Q: What surface of the target does the binder cover?

A: The binder, a nanobody, covers a strand, the neighboring helix and nearby loops of a DUF2922 domain-containing protein from Lachnospiraceae. Every structure and outcome here is computed, with no measured affinity behind it.

Q: These are the starting sequences, each numbered sequentially rather than by an antibody scheme.

Target: MEITKRSLVLVFGTPAGKEETITISNPGESLEGTQIKAVMDTVLATGAVGEKSAVDSIVGAKYVIQQVDEVNLEQA

Nanobody: QVQLQESGGGLVQSGGSLRLSCAASRNLDEYISMGWYRQAPGNQRELVASIWNNGRTYYVDSVKGRFTISRDIAENTVYLQMNSLNPEDTAVYYCKGGIIEHGPVEDYWGKGTQVTVSS

Computed backbone of the complex, before any changes:
Amino acid sequence: MEITKRSLVLVFGTPAGKEETITISNPGESLEGTQIKAVMDTVLATGAVGEKSAVDSIVGAKYVIQQVDEVNLEQA
Amino acid sequence: QVQLQESGGGLVQSGGSLRLSCAASRNLDEYISMGWYRQAPGNQRELVASIWNNGRTYYVDSVKGRFTISRDIAENTVYLQMNSLNPEDTAVYYCKGGIIEHGPVEDYWGKGTQVTVSS
């Protein structure tokens, strides 16, 4: 059993009531919720989204994990 | 180890074009954002353009319409296409990448590449 992909998904709200996401591959293994919140606060503060409908709120954050579990076809 | 290496700088006449490249040692999908900054003599380092992991871009007003930031995930490279250059664009240009590895965003910088625009 092996984790093959681990992603951190940051979810923001827009003024139009839609959601916008940023997905980071291979995030740090020991991130705490407060550290992730600080990153999301930075995104809000900088207006780093270069569009007129920039994000204006935090919805949440989640990890998306892909795992492969190999089946042994040669059981004794 | 996170390493960023700029290339493509040089001397160009006013009205000319250059394309800067930033080769990243980590997959571009691992960076929350990447950007180009510049520093002219006697000035503070300033943001020029940025591109976020979801493809969104930002430009400062002085370069809008002339500069384009882009990335090629397969080549692991971020580009800055600079058109209609003028002498005020003369600066050392730095690539920056943000990674969330051990805490808040950790910023990594390239060594810079000189762009000189003559009149």

In the first trial, what does R56K/I100L do?

A: It is predicted to bind worse. In the parent sequence, the best design so far, CDR2's Arg56 forms a salt bridge with target Glu20. CDR3's Ile100 rests against target Ile24, Leu31 and Val39 and shares a backbone hydrogen bond with target Gly28. The variant cannot be placed reliably. Both changes preserve chemical character, so side-chain shape may matter at one or both sites.

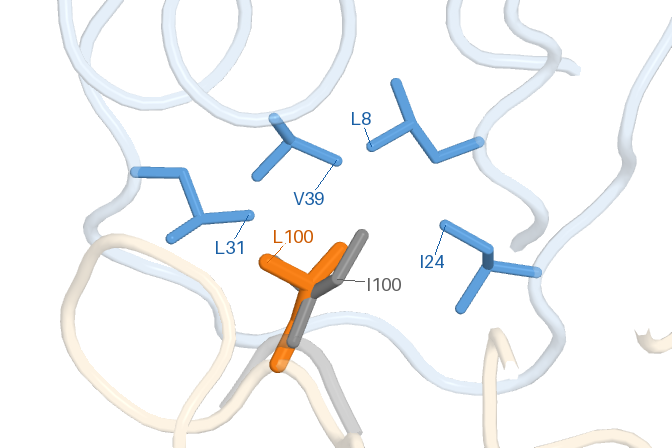
I100L is shown with the old side chain in gray, the new one in orange, and target Leu8, Ile24, Leu31 and Val39 in blue. Only one of the repeated predictions is pictured each time, with dashes for its possible hydrogen bonds; the text goes by what most predictions agree on, which may be fewer bonds.

Q: What about N53S/V105W?

A: This pair outperforms in silico and becomes the parent sequence. In CDR2, Ser53 keeps the hydrogen bond that Asn53 makes to the backbone of target Thr23. In CDR3, Val105 reaches only target Val39, whereas Trp105 also covers Thr42 and Val43 on the same helix. Burying more nonpolar surface is the likely benefit, although the two changes are not tested separately.

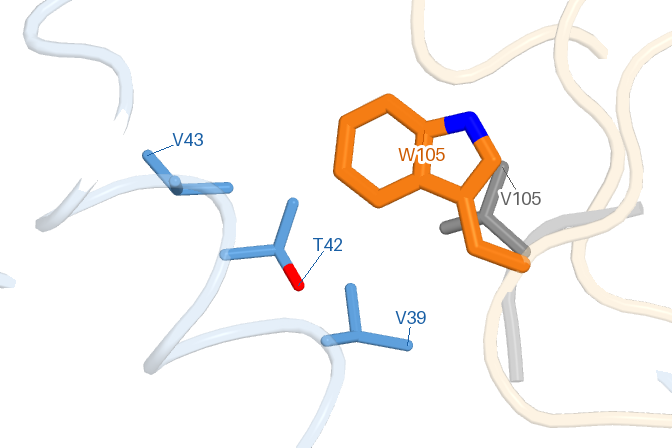
V105W is shown with target Val39, Thr42 and Val43.

Q: How does N54F/I100E fare?

A: It is expected to be a much weaker binder, and its position on the target is uncertain. The binder's Asn54 hydrogen-bonds to the backbone of target Thr21, which a phenylalanine side chain cannot do. Glu100 would also bring a charge into the hydrophobic patch around target Ile24 and Val39. Either could be costly.

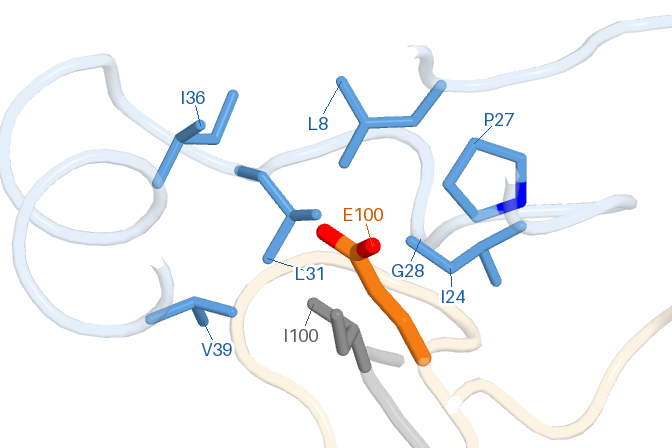
I100E, laid onto the earlier design's pose, is shown near target Ile24, Leu31 and Val39.

Q: And S53Y/R56F?

A: The predicted effect is strongly negative, with no dependable model of the complex. Phe56 cannot replace Arg56's salt bridge to target Glu20, and Tyr53 may be too large to sit where serine bonds to the target's backbone.

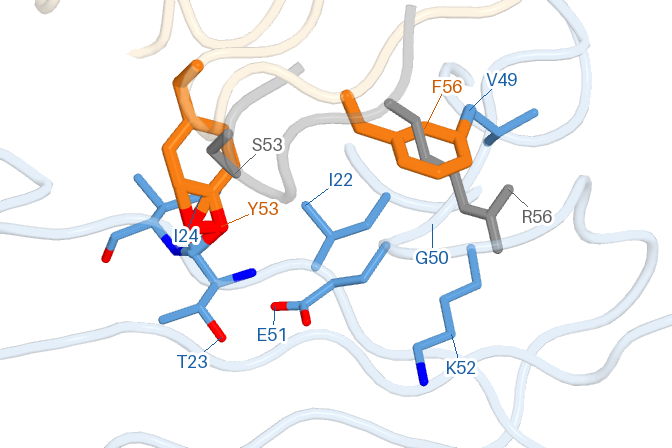
R56F and S53Y are shown with target Thr23, Val49, Gly50 and Glu51.

Q: What happens with S53T/P104L?

A: This variant underperforms badly in silico. Threonine keeps Ser53's hydroxyl but adds a methyl group near target Thr23, while leucine replaces the CDR3 proline lying against target Gln35. Crowding at either site is plausible, but no clear binding arrangement emerges to check.

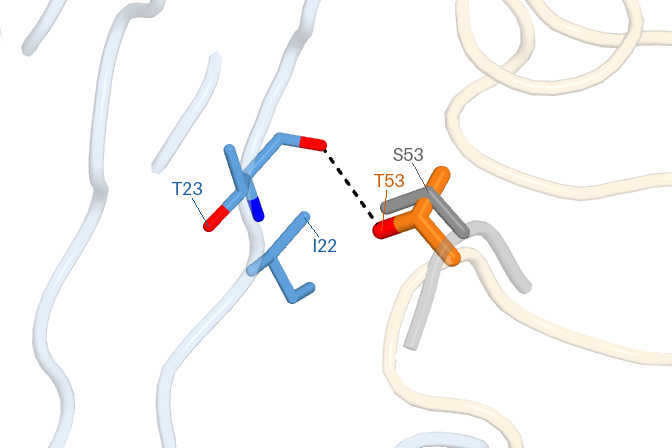
S53T is shown with target Ile22 and Thr23.

Q: What does E30Y/R56F do?

A: It is predicted to destabilize the complex, and the placement is again unresolved. CDR1's Glu30 lies against target Ser25 and Asn26, and Arg56 touches target Val49 and Gly50 besides pairing with Glu20. Both variants containing Phe56 lose ground, which suggests the salt bridge matters, though each carries another change.

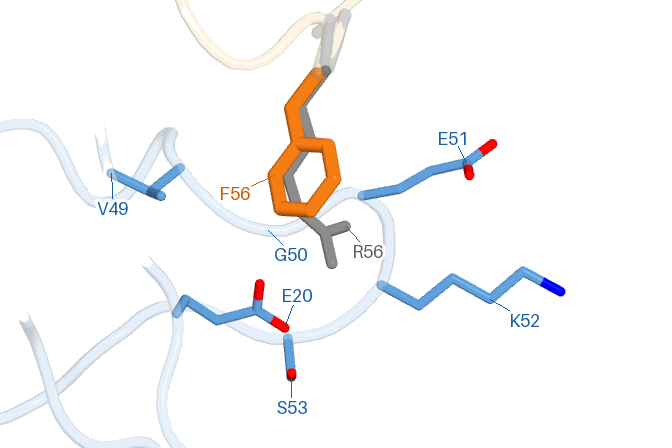
R56F is shown with target Glu20, Val49, Gly50 and Glu51.

Q: How about W52L/E101D?

A: Binding is predicted to be far worse. CDR2's Trp52 contacts target Ile22, Val43 and Ala48 and hydrogen-bonds to the Ala48 backbone. Leucine offers less surface and no side-chain donor. CDR3's Glu101 only grazes target Gly28 and Leu31, so losing tryptophan is the likelier cause, although the variant gives no trustworthy structure.

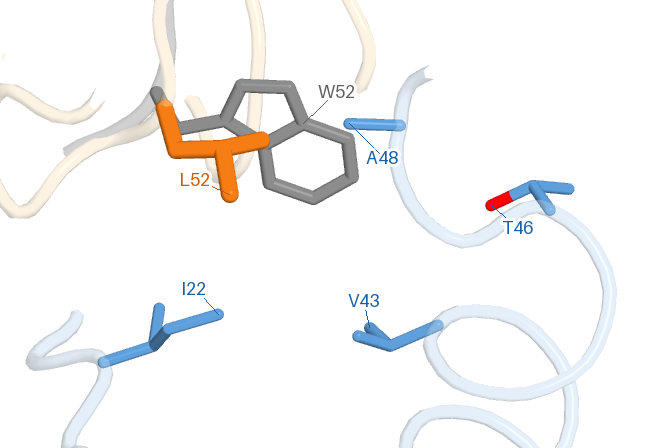
W52L is shown with target Ile22, Val43, Thr46 and Ala48.

Q: What is the outcome of D29Y/P104G?

A: It is expected to be a stronger binder, and both changes carry forward. CDR1's Tyr29 keeps the backbone hydrogen bond with target Ser25 but lacks Asp29's other contacts there. Gly104 only brushes target Leu31 and Gln35, where proline rested on Gln35. Target Ile22 gains contact with the binder's Asn54 and loses it with Ile32. These contacts do not explain the gain, though glycine may let CDR3 settle more comfortably.

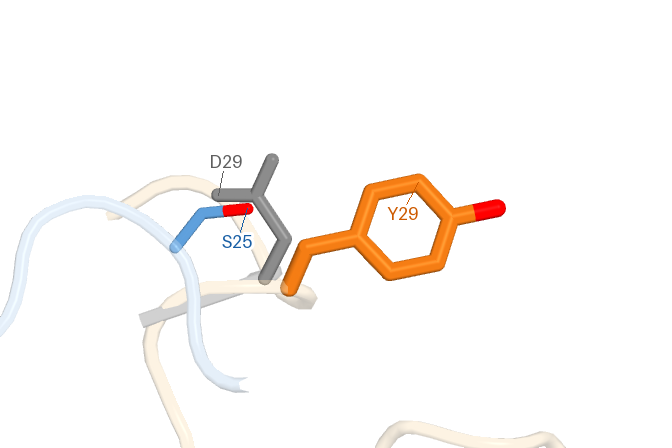
D29Y is shown with target Ser25.

Q: What follows from Y29N/N54M?

A: The predicted effect is negative. The binder's Asn29 retains the backbone bond with target Ser25. Met54 still touches target Ile22 but loses asparagine's hydrogen bond to the Thr21 backbone. That suggests a strand edge needs a polar partner here, although removing tyrosine may also contribute.

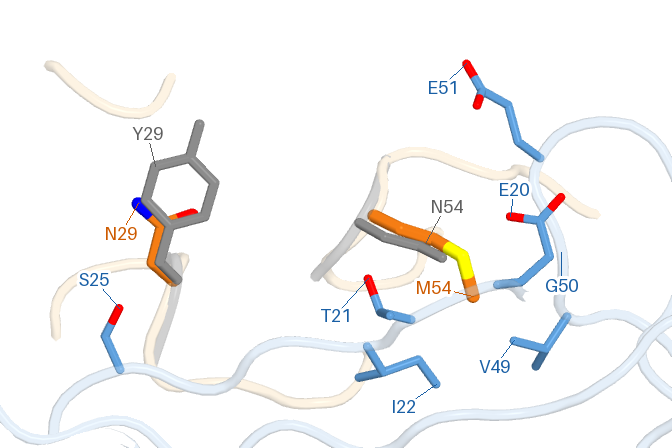
N54M and Y29N are shown with target Thr21, Ile22 and Ser25.

Q: And I100Y/G103S?

A: Together they are predicted to destabilize the complex severely, leaving no credible placement. Tyrosine may be too bulky and polar for Ile100's seat on target Ile24 and Val39. The binder's Gly103 hardly meets target Gln35, but serine there could restrict how CDR3 bends.

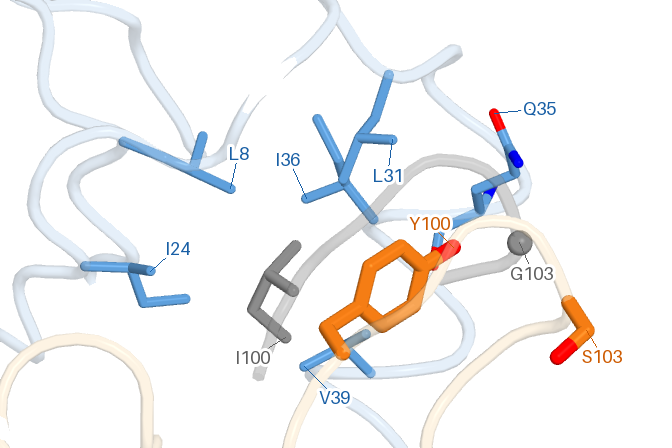
I100Y and G103S are shown with target Ile24, Leu31, Gln35 and Val39.

Q: What does E30G/N54D do?

A: It underperforms by a wide margin in silico. Gly30 gives up glutamate's packing against target Ser25 and Asn26, and only skims Ile24 and Ser25. Asp54 makes faint contact with target Thr21 and Ile22, without the hydrogen bond. Unlike asparagine, aspartate has no amide to donate one, and its charge may be unwelcome near target Glu20.

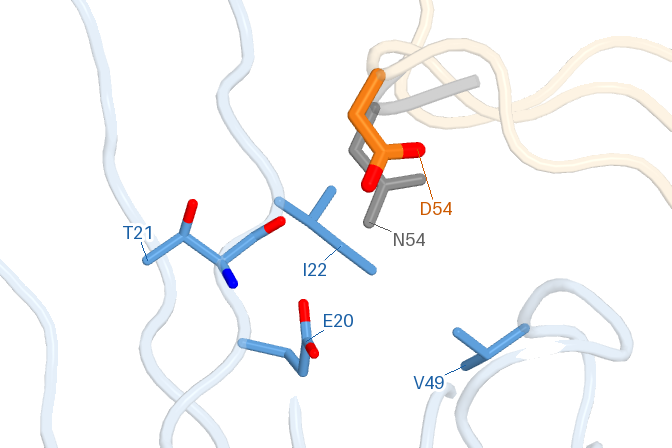
N54D is shown with target Glu20, Thr21 and Ile22.

Q: How does S53G/G104Y compare?

A: It is expected to be a far weaker binder. Gly53 loses the hydrogen bond to target Thr23, and Tyr104 finds no lasting contact. The binder's Glu30, Trp52 and Ile100 also lose contact with target Ser25, Val49 and Ile24, respectively, so the interface seems to loosen well beyond the changed sites.

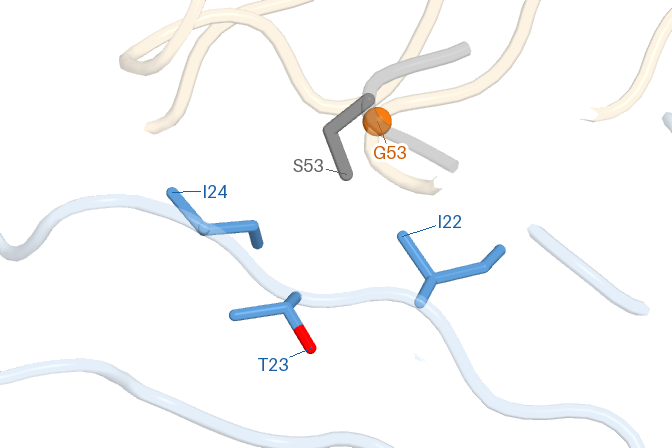
S53G is shown with target Ile22, Thr23 and Ile24.

Q: What about S53R/I100R?

A: The predicted effect is heavily negative, and the complex cannot be modelled with confidence. One long, charged side chain replaces the small serine at target Thr23, and another replaces isoleucine on target Ile24 and Val39. Burying either charge would probably be expensive.

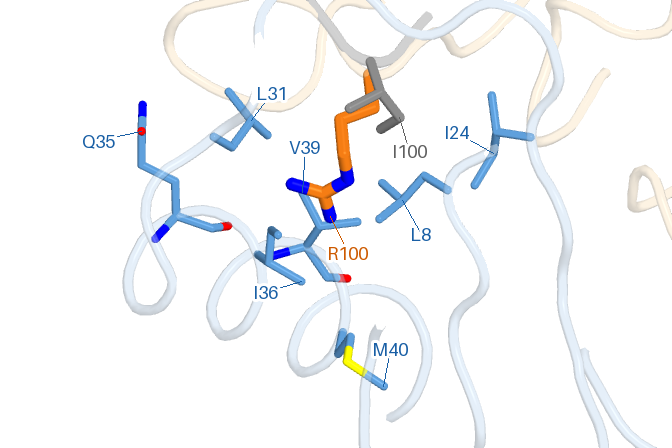
I100R, laid onto the earlier design's pose, is shown near target Leu8, Ile24, Leu31 and Val39.

Q: And S53R/I100F?

A: This too is predicted to bind much worse, with no settled placement. Phe100 is hydrophobic, which ought to suit target Ile24 and Val39, but its ring may not fit. Because Arg53 is present again, the trial cannot convict phenylalanine alone.

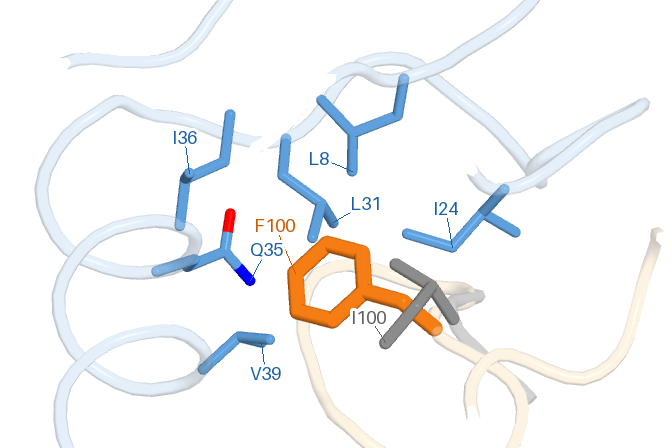
I100F, laid onto the earlier design's pose, is shown near target Leu8, Ile24, Leu31 and Val39.

Q: What happens with I100A/E101R?

A: The pair is predicted to destabilize the complex greatly. Ala100 would leave much of isoleucine's space on target Ile24 and Val39 empty, and Arg101 reverses a charge at the interface's edge. Without a reliable structure, poor filling remains an inference.

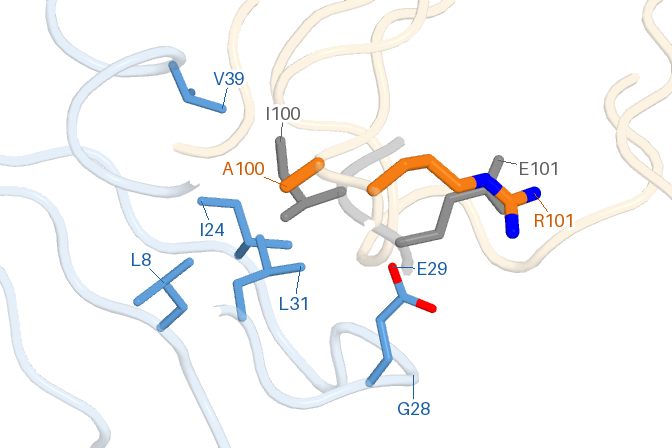
I100A and E101R are shown with target Ile24, Gly28, Glu29, Leu31 and Val39.

Q: How does I32L/R56P do?

A: It underperforms sharply in silico, and its binding arrangement is unclear. CDR1's Ile32 sits against target Ile24, where leucine would present a different shape. Arg56 pairs with both target Glu20 and Glu51 in this parent sequence. Proline removes that positive charge and may also distort CDR2.

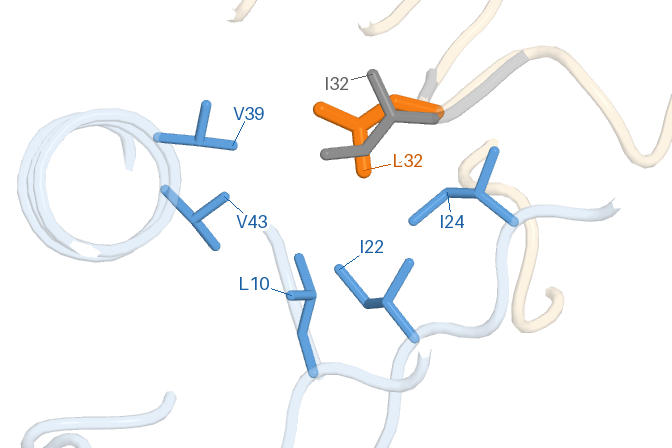
I32L is shown with target Leu10, Ile22, Ile24, Val39 and Val43.

Q: What is the result of S33G/S53N?

A: It is predicted to bind better and becomes the parent sequence. The restored Asn53 keeps the bond to the backbone of target Thr23 and adds contact with Ile22. CDR1's Gly33 lightly touches target Ala48 and Val49, where serine had no consistent contact.

The binder also shifts. In its framework, Tyr37 hydrogen-bonds to the backbone of target Val49 and Leu47 meets target Glu51, while CDR2's Trp52 gains a hydrogen bond to that glutamate. In exchange, Trp52 leaves target Val49, Asn54 leaves target Ile22, and Ile100 loses its backbone bond with target Gly28. Removing the side chain at binder position 33 may let this target loop come closer, but neither change is isolated.

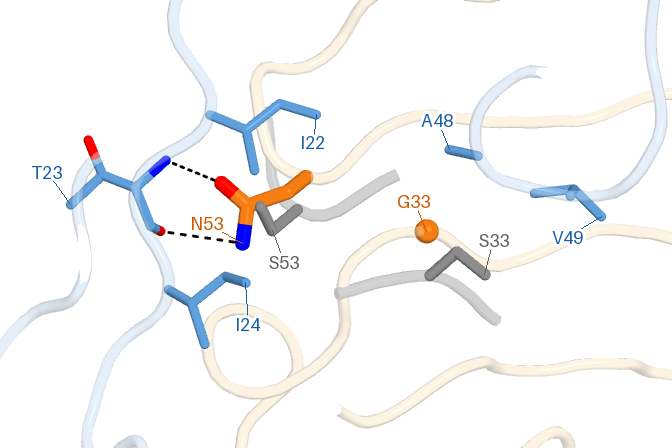
S53N and S33G are shown with target Ile22, Thr23, Ala48 and Val49.

Q: And I99G/E106V?

A: The predicted effect is neutral, so the parent sequence stays. Neither CDR3 position holds a steady contact with the target before or after. The binder's Ser50 and Tyr58 gain contact with target Glu51 and Lys52, respectively, while Trp52 loses target Gly47, with no evident net benefit.

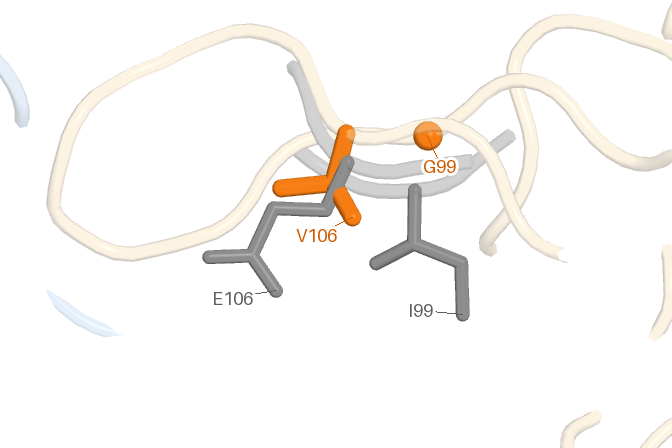
I99G and E106V are shown, with no target residue close enough to be drawn.

Q: Which design comes out best overall?

A: The one reached with S33G/S53N, which is expected to be a much stronger binder than the start and has a confidently modelled interface. Position 53 is back to asparagine, so the net changes are D29Y/S33G/P104G/V105W.

Final sequence: QVQLQESGGGLVQSGGSLRLSCAASRNLYEYIGMGWYRQAPGNQRELVASIWNNGRTYYVDSVKGRFTISRDIAENTVYLQMNSLNPEDTAVYYCKGGIIEHGGWEDYWGKGTQVTVSS

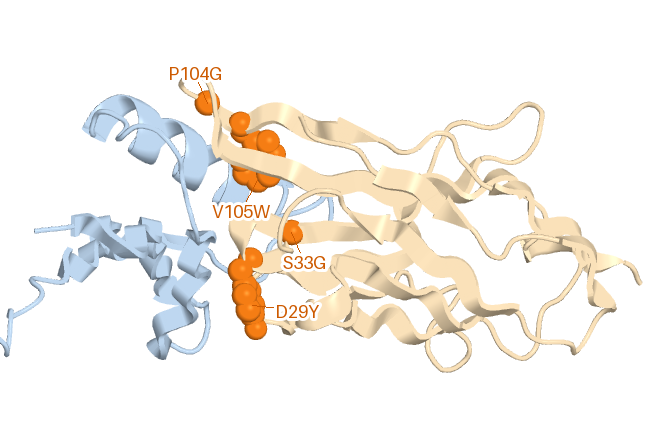
The whole final complex is shown with the target in pale blue, the binder in pale orange, and the side chains that differ from the start as orange spheres.

Q: What does this target want from a binder?

A: The predictions favor well-fitted hydrophobic side chains across its strand and helix. The binder's Ile100 covers target Ile24, Leu31 and Val39, Trp105 covers target Val39, Thr42 and Val43, and Trp52 spans target Ile22, Val43 and the loop around Ala48.

Along the strand, they favor compact hydrogen-bonding side chains: asparagine or serine at binder position 53 for the backbone of target Thr23, and asparagine at 54 for that of Thr21. Arg56 supplies the positive charge for target Glu20, while the binder's Tyr29 backbone and Glu30 side chain hold target Ser25. Glycines at binder positions 33 and 104 accompany predicted gains, perhaps by allowing a closer fit, and the binder's Tyr37 and Lys96 bond to the backbone of target Val49.

They disfavor replacing the binder's Ile100, Arg56 or Asn54, even with similar residues, as well as shrinking Trp52 or adding bulk at 53 or 104. Since every trial combines two changes, the warnings that recur with different partners deserve the most weight.